# Mutating a minibinder against a STAS/SEC14 domain protein

The target is a STAS/SEC14 domain-containing protein from the Terrabacteria group.

Target sequence: MDDHVYFAASGVASVRWEEPHGTVVVEWEGWANTAEFAGLLDAEIAALKAHSGSRMLADCRRQRVLNPADQERAEREWTPRAIEAGLKRLAVVMPESDVAAAKIQQRLDSAKQAIRIRYFASVDEAREWLGR

Starting binder: DELYLELMLEELEELRELLAENGPEDLEDIVEELLRLFNRVLKKAKEVGKSGDEDDEEELEELEEEAFRLYEEFFDEHREEIVRFERRRRRRRR

This is the structural model for those sequences.
């Protein structure tokens, strides 16, 4: 059996290692409170470390708007941990209506980021990019 | 800022439409209240952007706090049921 689950909470999200693709996969189902979000982020780091992973796919198509303070904290605190754990590429899947805006913001903000982050309207496109 | 409010309102309107089709009336009522609250927040945010008035800023903070409290309480209690409705709608649309 190939996939290892690091986090799963109904109505929130799951985090697993997807063995065939060598990828940490986050699948959002809805909404996370502060404690759940922190736990989910810790699980992502644990999965990266456990498998020496460098690729992550976050399927955010069903993610509800989270507390803005939690998102700011994640950017400040999680990103260095992810870099240290070896993350190199993060594919984010989101509704097509949001993809263009996300790409523009990425270009404005990411000139010095160690992690390559790209946005996709489908999981298949995200997996194709991660496989390169 | 105003972008997150616009995203919040879009999300809530989509949820209201989902619940109106075949969801519990009490959940739909809460989402309608959330829509009303976040519309008030957006309107006040635009007023603050024009005026810079301290009273408007204080009112905006109070409105945001009330709206977010209800939003977080709603999802903390009901997110599993909402996911079930979303999954059922997807199967029907197949």
């Amino acid at each position: 059996m190939d996939d290892h689950v690091y986090f799963a909470a109904s109505g929130v999200a799951s985090v697993r290692w997807e063995e065939p693709h060598g990828t940490v996969v986050v699948e959002w189902e809805g909404w996370a409170n502060t404690a759940e979000f922190a736990g989910l982020l810790d699980a992502e780091i644990a999965a990266l470390k456990a498998h020496s992973g460098s690729r992550m796919l976050a399927d955010c198509r069903r993610q509800r708007v989270l507390n803005p303070a939690d998102q700011e904290r994640a950017e400040r605190e999680w990103t260095p941990r992810a870099i240290e754990a070896g993350l190199k590429r993060l594919a984010v899947v989101m509704p097509e209506s949001d993809v263009a805006a996300a790409k523009i913001q990425q270009r404005l903000d990411s000139a010095k980021q160690a992690i390559r982050i790209r946005y996709f309207a489908s999981v298949d496109e995200a997996r194709e990019w991660l496989g390169r | 800022d105003e972008l997150y409010l616009e995203l919040m309102l879009e999300e809530l309107e989509e949820l209201r439409e989902l619940l109106a089709e075949n969801g519990p009336e009490d959940l739909e009522d809460i989402v309608e209240e959330l829509l009303r609250l976040f519309n008030r927040v957006l309107k006040k945010a635009k007023e603050v952007g024009k005026s810079g008035d301290e009273d408007d800023e204080e009112e905006l903070e109070e409105l945001e706090e009330e709206a977010f409290r209800l939003y977080e309480e709603f999802f903390d209690e009901h997110r599993e049921e909402i996911v079930r409705f979303e999954r059922r709608r997807r199967r029907r649309r197949r």

All structures and binding effects here come from computation, not measurement.

## p.Glu11Asn

Binder Glu11 forms a salt bridge with target Arg64 and hydrogen-bonds to the Val65 backbone. Would p.Glu11Asn make predicted binding worse or better?

Better, so this variant becomes the baseline, the design to beat. Asn11 hydrogen-bonds to Arg64 and rests against both residues, while binder Tyr4, Leu7 and Leu15 gain contacts there. The shorter side chain may let helix 1 settle closer.

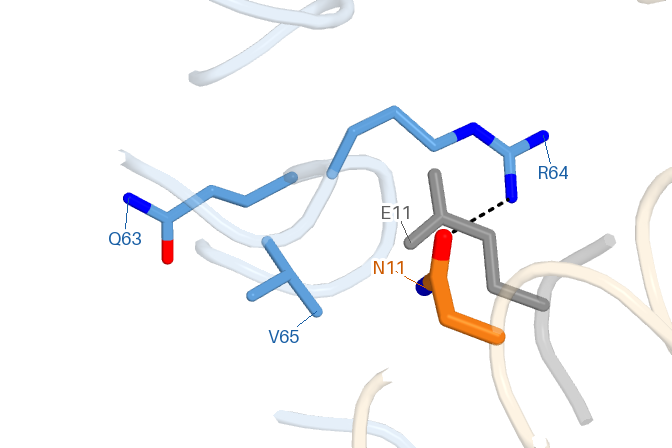
p.Glu11Asn beside target Gln63, Arg64 and Val65, with the old side chain gray, the new orange and target residues blue. These views use one predicted model apiece and draw its polar contacts as dashes; the text follows the consensus of the predictions, so the two can differ.

## p.Met8Leu and p.Val83Thr

Binder Met8 touches target Val65, and Val83 touches target Glu29. Is the variant with both mutations predicted to outperform the baseline?

No, it underperforms. Leu8 still meets Val65, and Thr83 hydrogen-bonds to the Glu29 backbone. These contacts do not explain the decline.

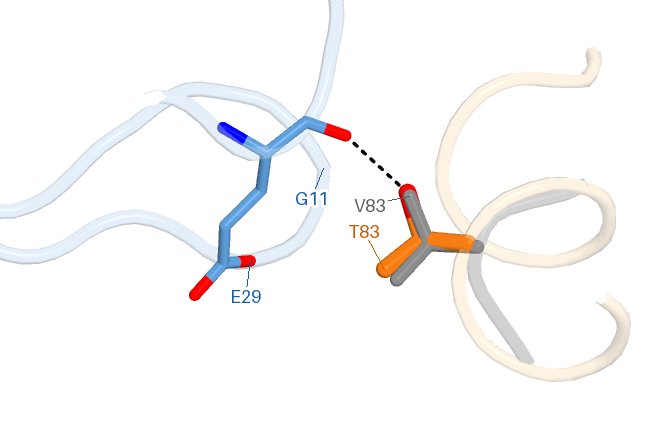
p.Val83Thr with target Gly11 and Glu29.

## p.Glu72Thr and p.Phe75Ile

In helix 3, binder Glu72 and Phe75 lie against target Trp31; Glu72 also hydrogen-bonds to Asn67, and Phe75 touches Arg64. True or false: this variant is expected to beat the baseline.

False, it falls behind. Both smaller replacements keep Trp31 but lose their other partner, suggesting that reach matters here.

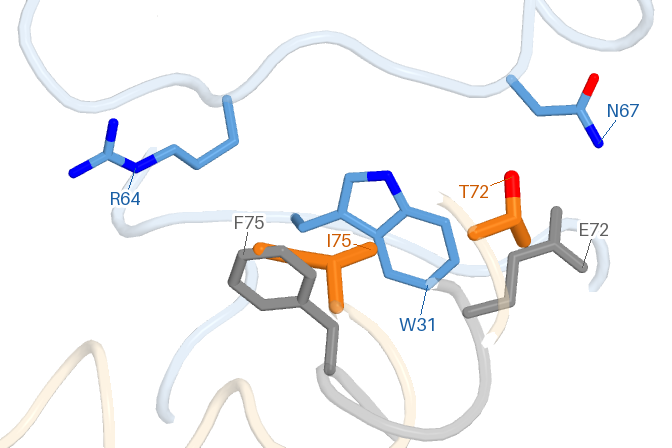
p.Glu72Thr and p.Phe75Ile with target Trp31, Arg64 and Asn67.

## p.Glu86Trp

Binder Glu86 forms a salt bridge with target Arg64. Does p.Glu86Trp leave modelled binding better or worse?

Far worse, and the binder can no longer be placed reliably. Losing the charge pair or adding a bulky ring could be responsible.

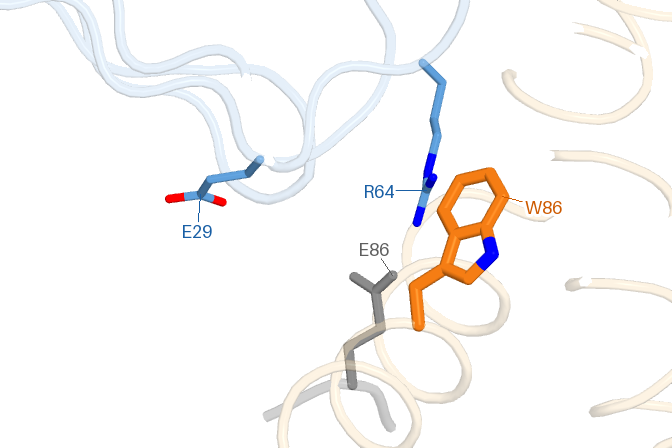
p.Glu86Trp with target Glu29 and Arg64.

## p.Leu18Ile and p.Phe68Trp

Binder Leu18 has no lasting target contact, while Phe68 rests on target Pro68. Would these mutations weaken or strengthen predicted binding?

They strengthen it, and both join the baseline. Ile18 only grazes target Arg64, while Trp68 spreads across Leu66, Asn67 and Pro68. The larger ring plausibly covers more of this loop, though neither mutation is tested alone.

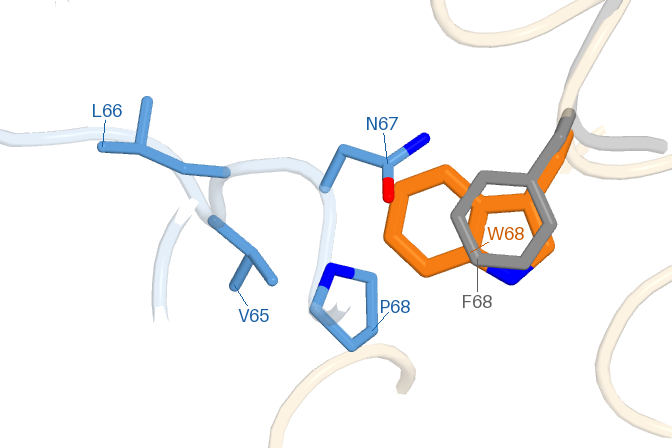
p.Phe68Trp with target Val65, Leu66, Asn67 and Pro68.

## p.Glu80Asn

Binder Glu80 sits against target Ser10. Does the p.Glu80Asn variant outperform the baseline in computed binding?

No, they perform alike, and Glu80 stays. Asn80 adds hydrogen bonds to Ser10 and the Gly11 backbone, which may merely replace bonds to water.

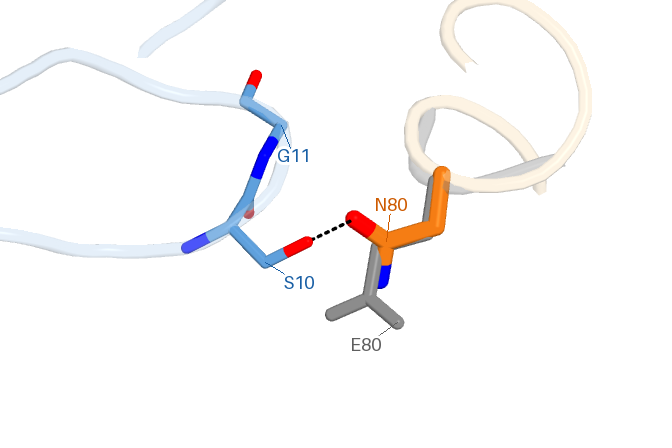
p.Glu80Asn with target Ser10 and Gly11.

## p.Leu15Ser and p.Arg90Gln

Binder Leu15 touches target Arg64, and Arg90 lies against the similarly charged target Arg62. True or false: this variant would surpass the baseline in predicted binding.

False, it does far worse. Ser15 hydrogen-bonds to Arg64 and Gln90 to Arg62, but binder Asn11 loses its bond to Arg64 and its contact with Val65. Disturbing helix 1 may outweigh any relief from repulsion.

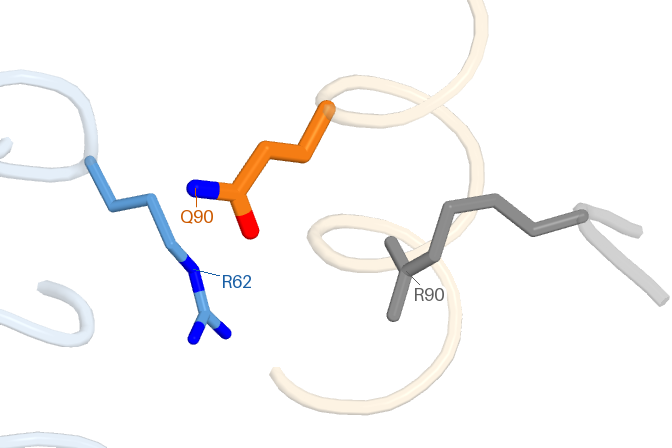
p.Arg90Gln near target Arg62, with the old binder overlaid on the new pose.

## p.Glu72Asp and p.Val83Ala

Binder Glu72 engages target Trp31 and Asn67, while Val83 brushes target Gly11 and Glu29. Is binding expected to be better or worse with both shortened?

Worse. The binder shifts, leaving Asp72 just within reach of target Asn33 and Thr34, and Ala83 against Ser10. The shorter side chains may fail to hold helix 3 in place.

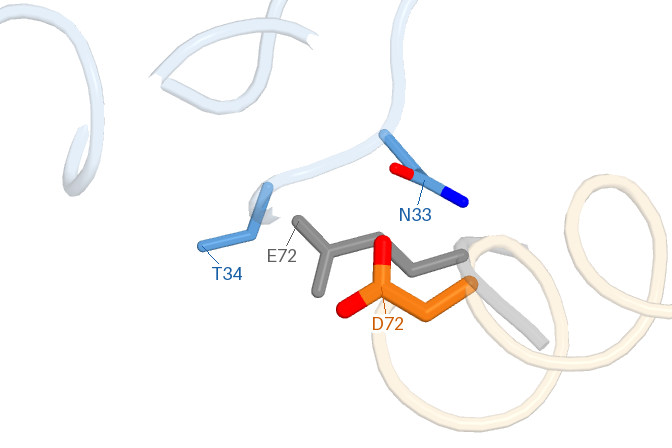
p.Glu72Asp near target Asn33 and Thr34, with the old binder overlaid on the new pose.

## p.Glu72Gln and p.Glu80Pro

Binder Glu72 contacts target Trp31 and Asn67, and Glu80 contacts target Ser10. Would this pair hurt or help modelled binding?

It hurts greatly. Gln72 keeps both partners, whereas Pro80 has none. Proline cannot donate a backbone hydrogen bond and may distort helix 3, although the lost charges could also matter.

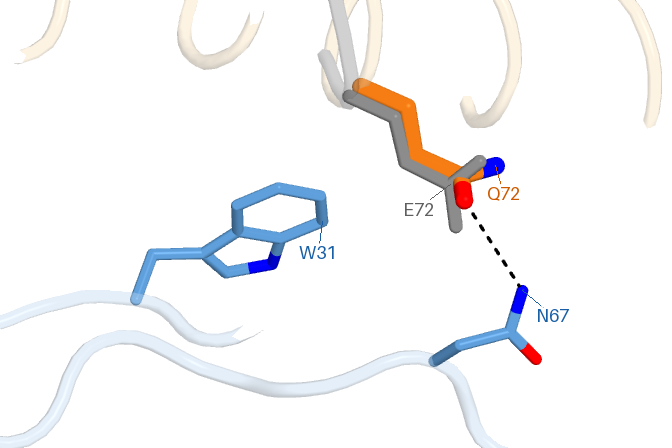
p.Glu72Gln with target Trp31 and Asn67.

## p.Tyr4Thr and p.Glu47Lys

Binder Tyr4 touches target Val65 and Pro68 and hydrogen-bonds to the Leu66 backbone; Glu47, in helix 2, has no steady partner. Is this variant predicted to outperform the baseline?

Yes, and both mutations carry forward. Thr4 hydrogen-bonds to target Lys103, which also gains a salt bridge with binder Asp1, while binder Leu3 meets Ala102 and Lys103. Removing the ring may let the binder's tip approach this target helix. Lys47 makes no lasting contact, but could contribute indirectly.

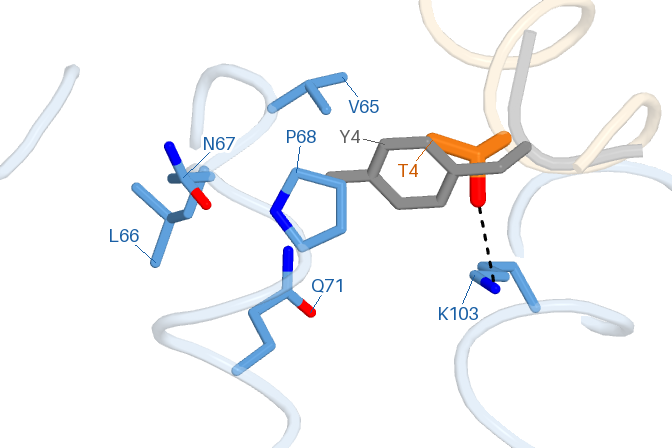
p.Tyr4Thr with target Val65 through Pro68, Gln71 and Lys103.

## p.Met8Leu and p.Val83Thr

In the updated baseline, binder Met8 still touches target Val65, and Val83 touches target Glu29. True or false: these mutations now improve computed binding.

False, it is far worse. Leu8 keeps Val65, and Thr83 only skims target Gly11 and Glu29. Binder Asp1 and Leu3 lose their hold on the target helix, a likely cost.

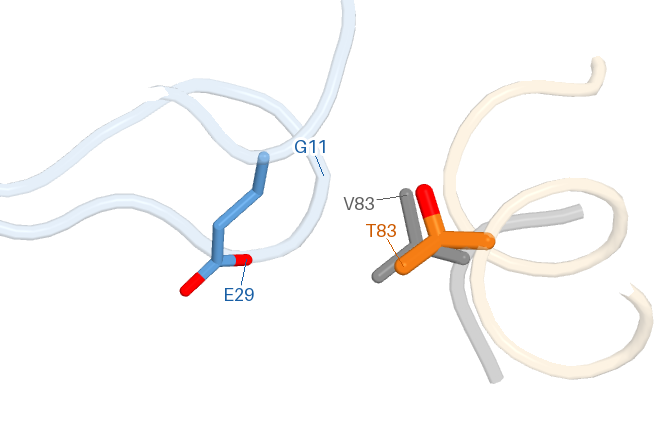
p.Val83Thr beside target Gly11 and Glu29.

## p.Leu3Val and p.Tyr71Leu

Binder Leu3 rests on target Ala102 and Lys103. Binder Tyr71 contacts target Trp31 and Val65 and hydrogen-bonds to the latter's backbone. Do these mutations leave predicted binding better or worse?

Far worse. Val3 retains only Lys103, and Leu71 only Trp31. Thinner contact at either site could explain the drop.

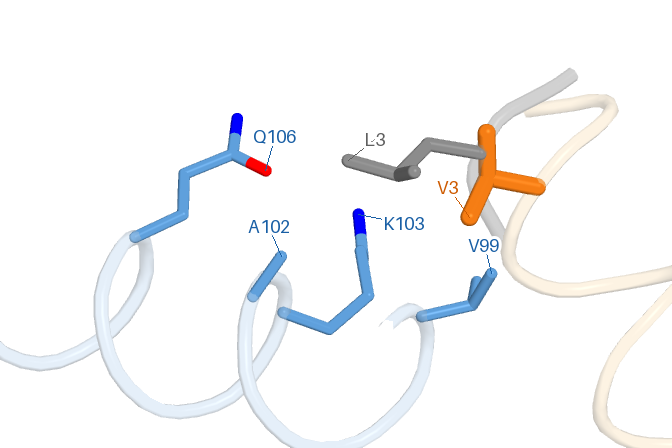
p.Leu3Val with target Val99, Ala102, Lys103 and Gln106.

## p.Asp1Ser and p.Val83Thr

Binder Asp1 pairs with target Lys103, and Val83 touches target Glu29. Would this variant be expected to bind worse or better?

Worse. Thr83 lies against target Gly11, Ser1 finds no stable partner, and binder Leu3 and Thr4 also release Lys103. The salt bridge may tether the tip, though Thr83 could share the blame.

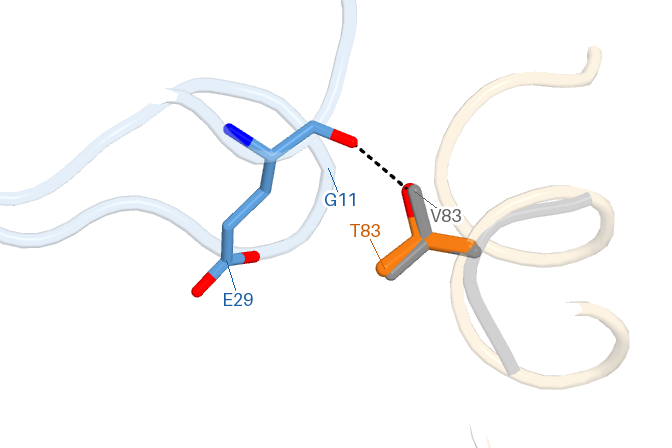
p.Val83Thr near target Gly11 and Glu29.

## p.Met8Leu

Binder Met8 lies against target Val65. Is p.Met8Leu alone predicted to outperform the baseline?

No, it underperforms. Leu8 keeps that contact, yet binder Asp1 and Leu3 lose target Lys103, and Leu3 loses Ala102. Branched leucine may seat helix 1 less well than flexible methionine.

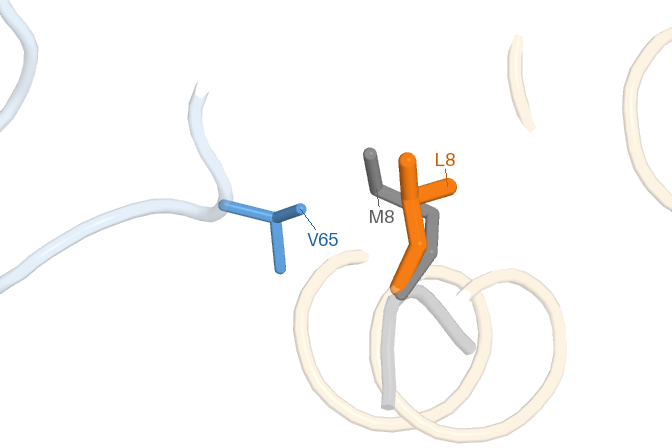
p.Met8Leu with target Val65.

## p.Ala45Leu

Binder Ala45, in helix 2, has no steady target contact. True or false: p.Ala45Leu would beat the baseline in modelled binding.

False, the two roughly tie, and Ala45 stays. Leu45 also makes no lasting contact, which probably explains the indifference.

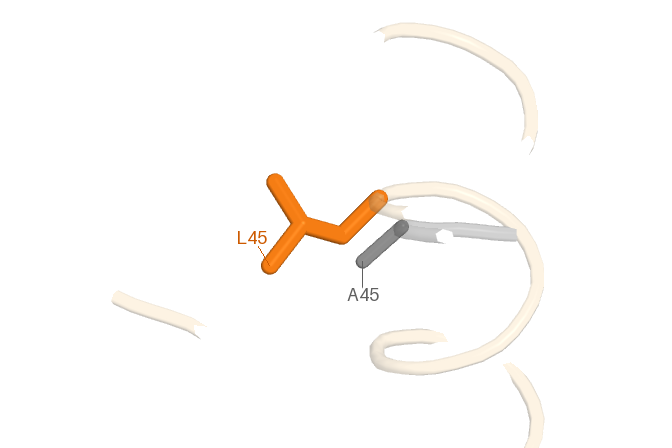
p.Ala45Leu, with no target residue close enough to draw.

## p.Asn11Gln and p.Tyr71Leu

Binder Asn11 hydrogen-bonds to target Arg64 and touches Val65, while Tyr71 spans target Trp31 and Val65. Is computed binding better or worse with these mutations?

Far worse. Gln11 touches both of its neighbors but bonds to the Val65 backbone instead, and Leu71 keeps only Trp31. The new bond apparently cannot replace the tyrosine's contacts.

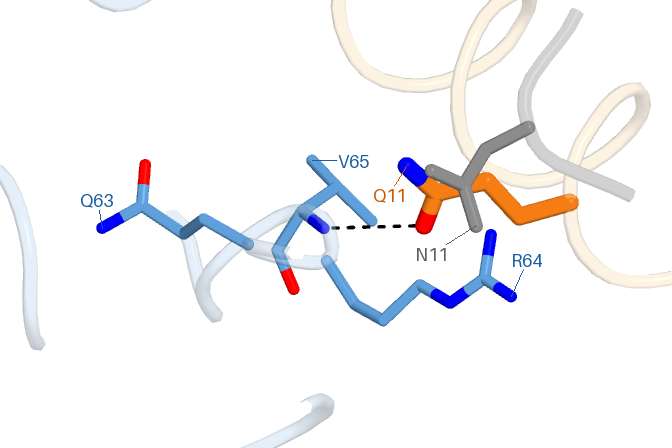
p.Asn11Gln with target Gln63, Arg64 and Val65.

## p.Tyr71Leu

Binder Tyr71 links target Trp31 to Val65. Would p.Tyr71Leu alone make predicted binding worse or better?

Far worse, so it could account for both earlier losses involving it. Leu71 touches only Trp31, and binder Asn11 loses its Arg64 bond. Leucine lacks the reach and hydroxyl that probably secure this target loop.

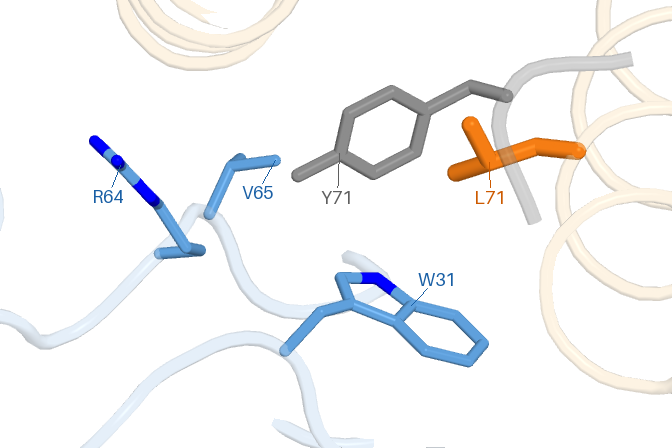
p.Tyr71Leu with target Trp31, Arg64 and Val65.

## p.Asn11Trp and p.Val83Tyr

Binder Asn11 engages target Arg64 and Val65, and Val83 touches target Glu29. Is this variant expected to outperform the baseline?

No, it falls far short. Tyr83 hydrogen-bonds to the backbones of target Gly11 and Trp31, but Trp11 merely leans on Arg64. Binder Glu14 and Leu15 lose Arg64, and Tyr71 loses Val65, suggesting that the added bulk displaces established contacts.

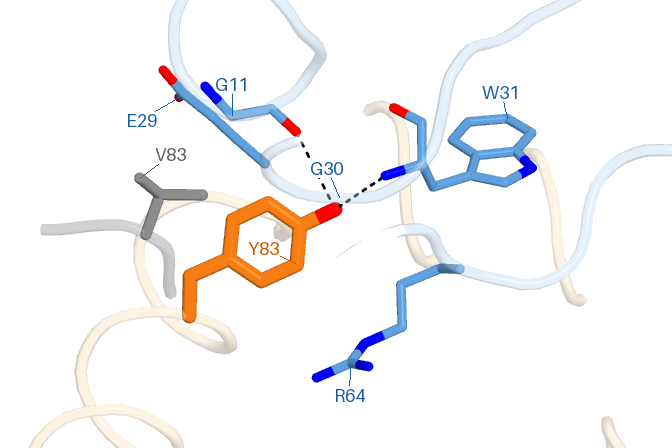
p.Val83Tyr with target Gly11, Glu29, Gly30, Trp31 and Arg64.

## p.Met8Leu and p.Glu64Asp

Binder Met8 touches target Val65; binder Glu64 has no stable partner. True or false: this variant would surpass the baseline in predicted binding.

False, it does worse. Leu8 keeps Val65, Asp64 remains unengaged, and binder Asp1 and Leu3 again let go of the target. This resembles p.Met8Leu alone, making it the likely cause.

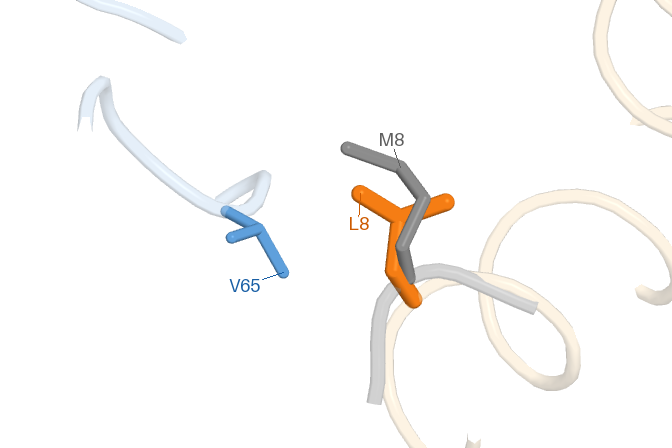
p.Met8Leu beside target Val65.

## What does this target want from a binder?

The best design carries p.Tyr4Thr, p.Glu11Asn, p.Leu18Ile, p.Glu47Lys and p.Phe68Trp, and is predicted to bind far better than the starting binder.

Final sequence: DELTLELMLENLEELREILAENGPEDLEDIVEELLRLFNRVLKKAKKVGKSGDEDDEEELEELEEEAWRLYEEFFDEHREEIVRFERRRRRRRR

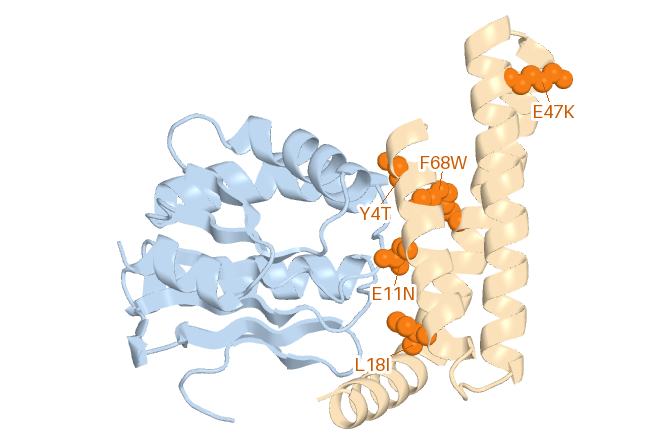
The final complex, with the target pale blue, the binder pale orange and side chains that differ from the start as orange spheres.

The predictions favor a binder that surrounds target Trp31, Arg64 and Val65. From helix 3, that means Tyr71 for its ring and hydroxyl, aromatics at 68 and 75, a long polar residue at 72, and acidic Glu86 facing Arg64. Binder Arg79 and Arg87 pair with target Glu36 and Glu29, though neither is varied.

Along helix 1, they favor flexible Met8, compact polar Asn11 and hydrophobic Leu15. At the tip, acidic Asp1, nonpolar Leu3 and small polar Thr4 gather around target Lys103. Support for positions 1, 3, 4, 15, 68, 72 and 75 comes only from paired mutations.

The clearest things to avoid are leucine at binder positions 8 or 71 and tryptophan at 86. Proline at 80, tryptophan at 11 and replacements for Val83 also fare poorly, though only in pairs. Extra hydrogen bonds offer little predicted benefit when existing contacts are lost.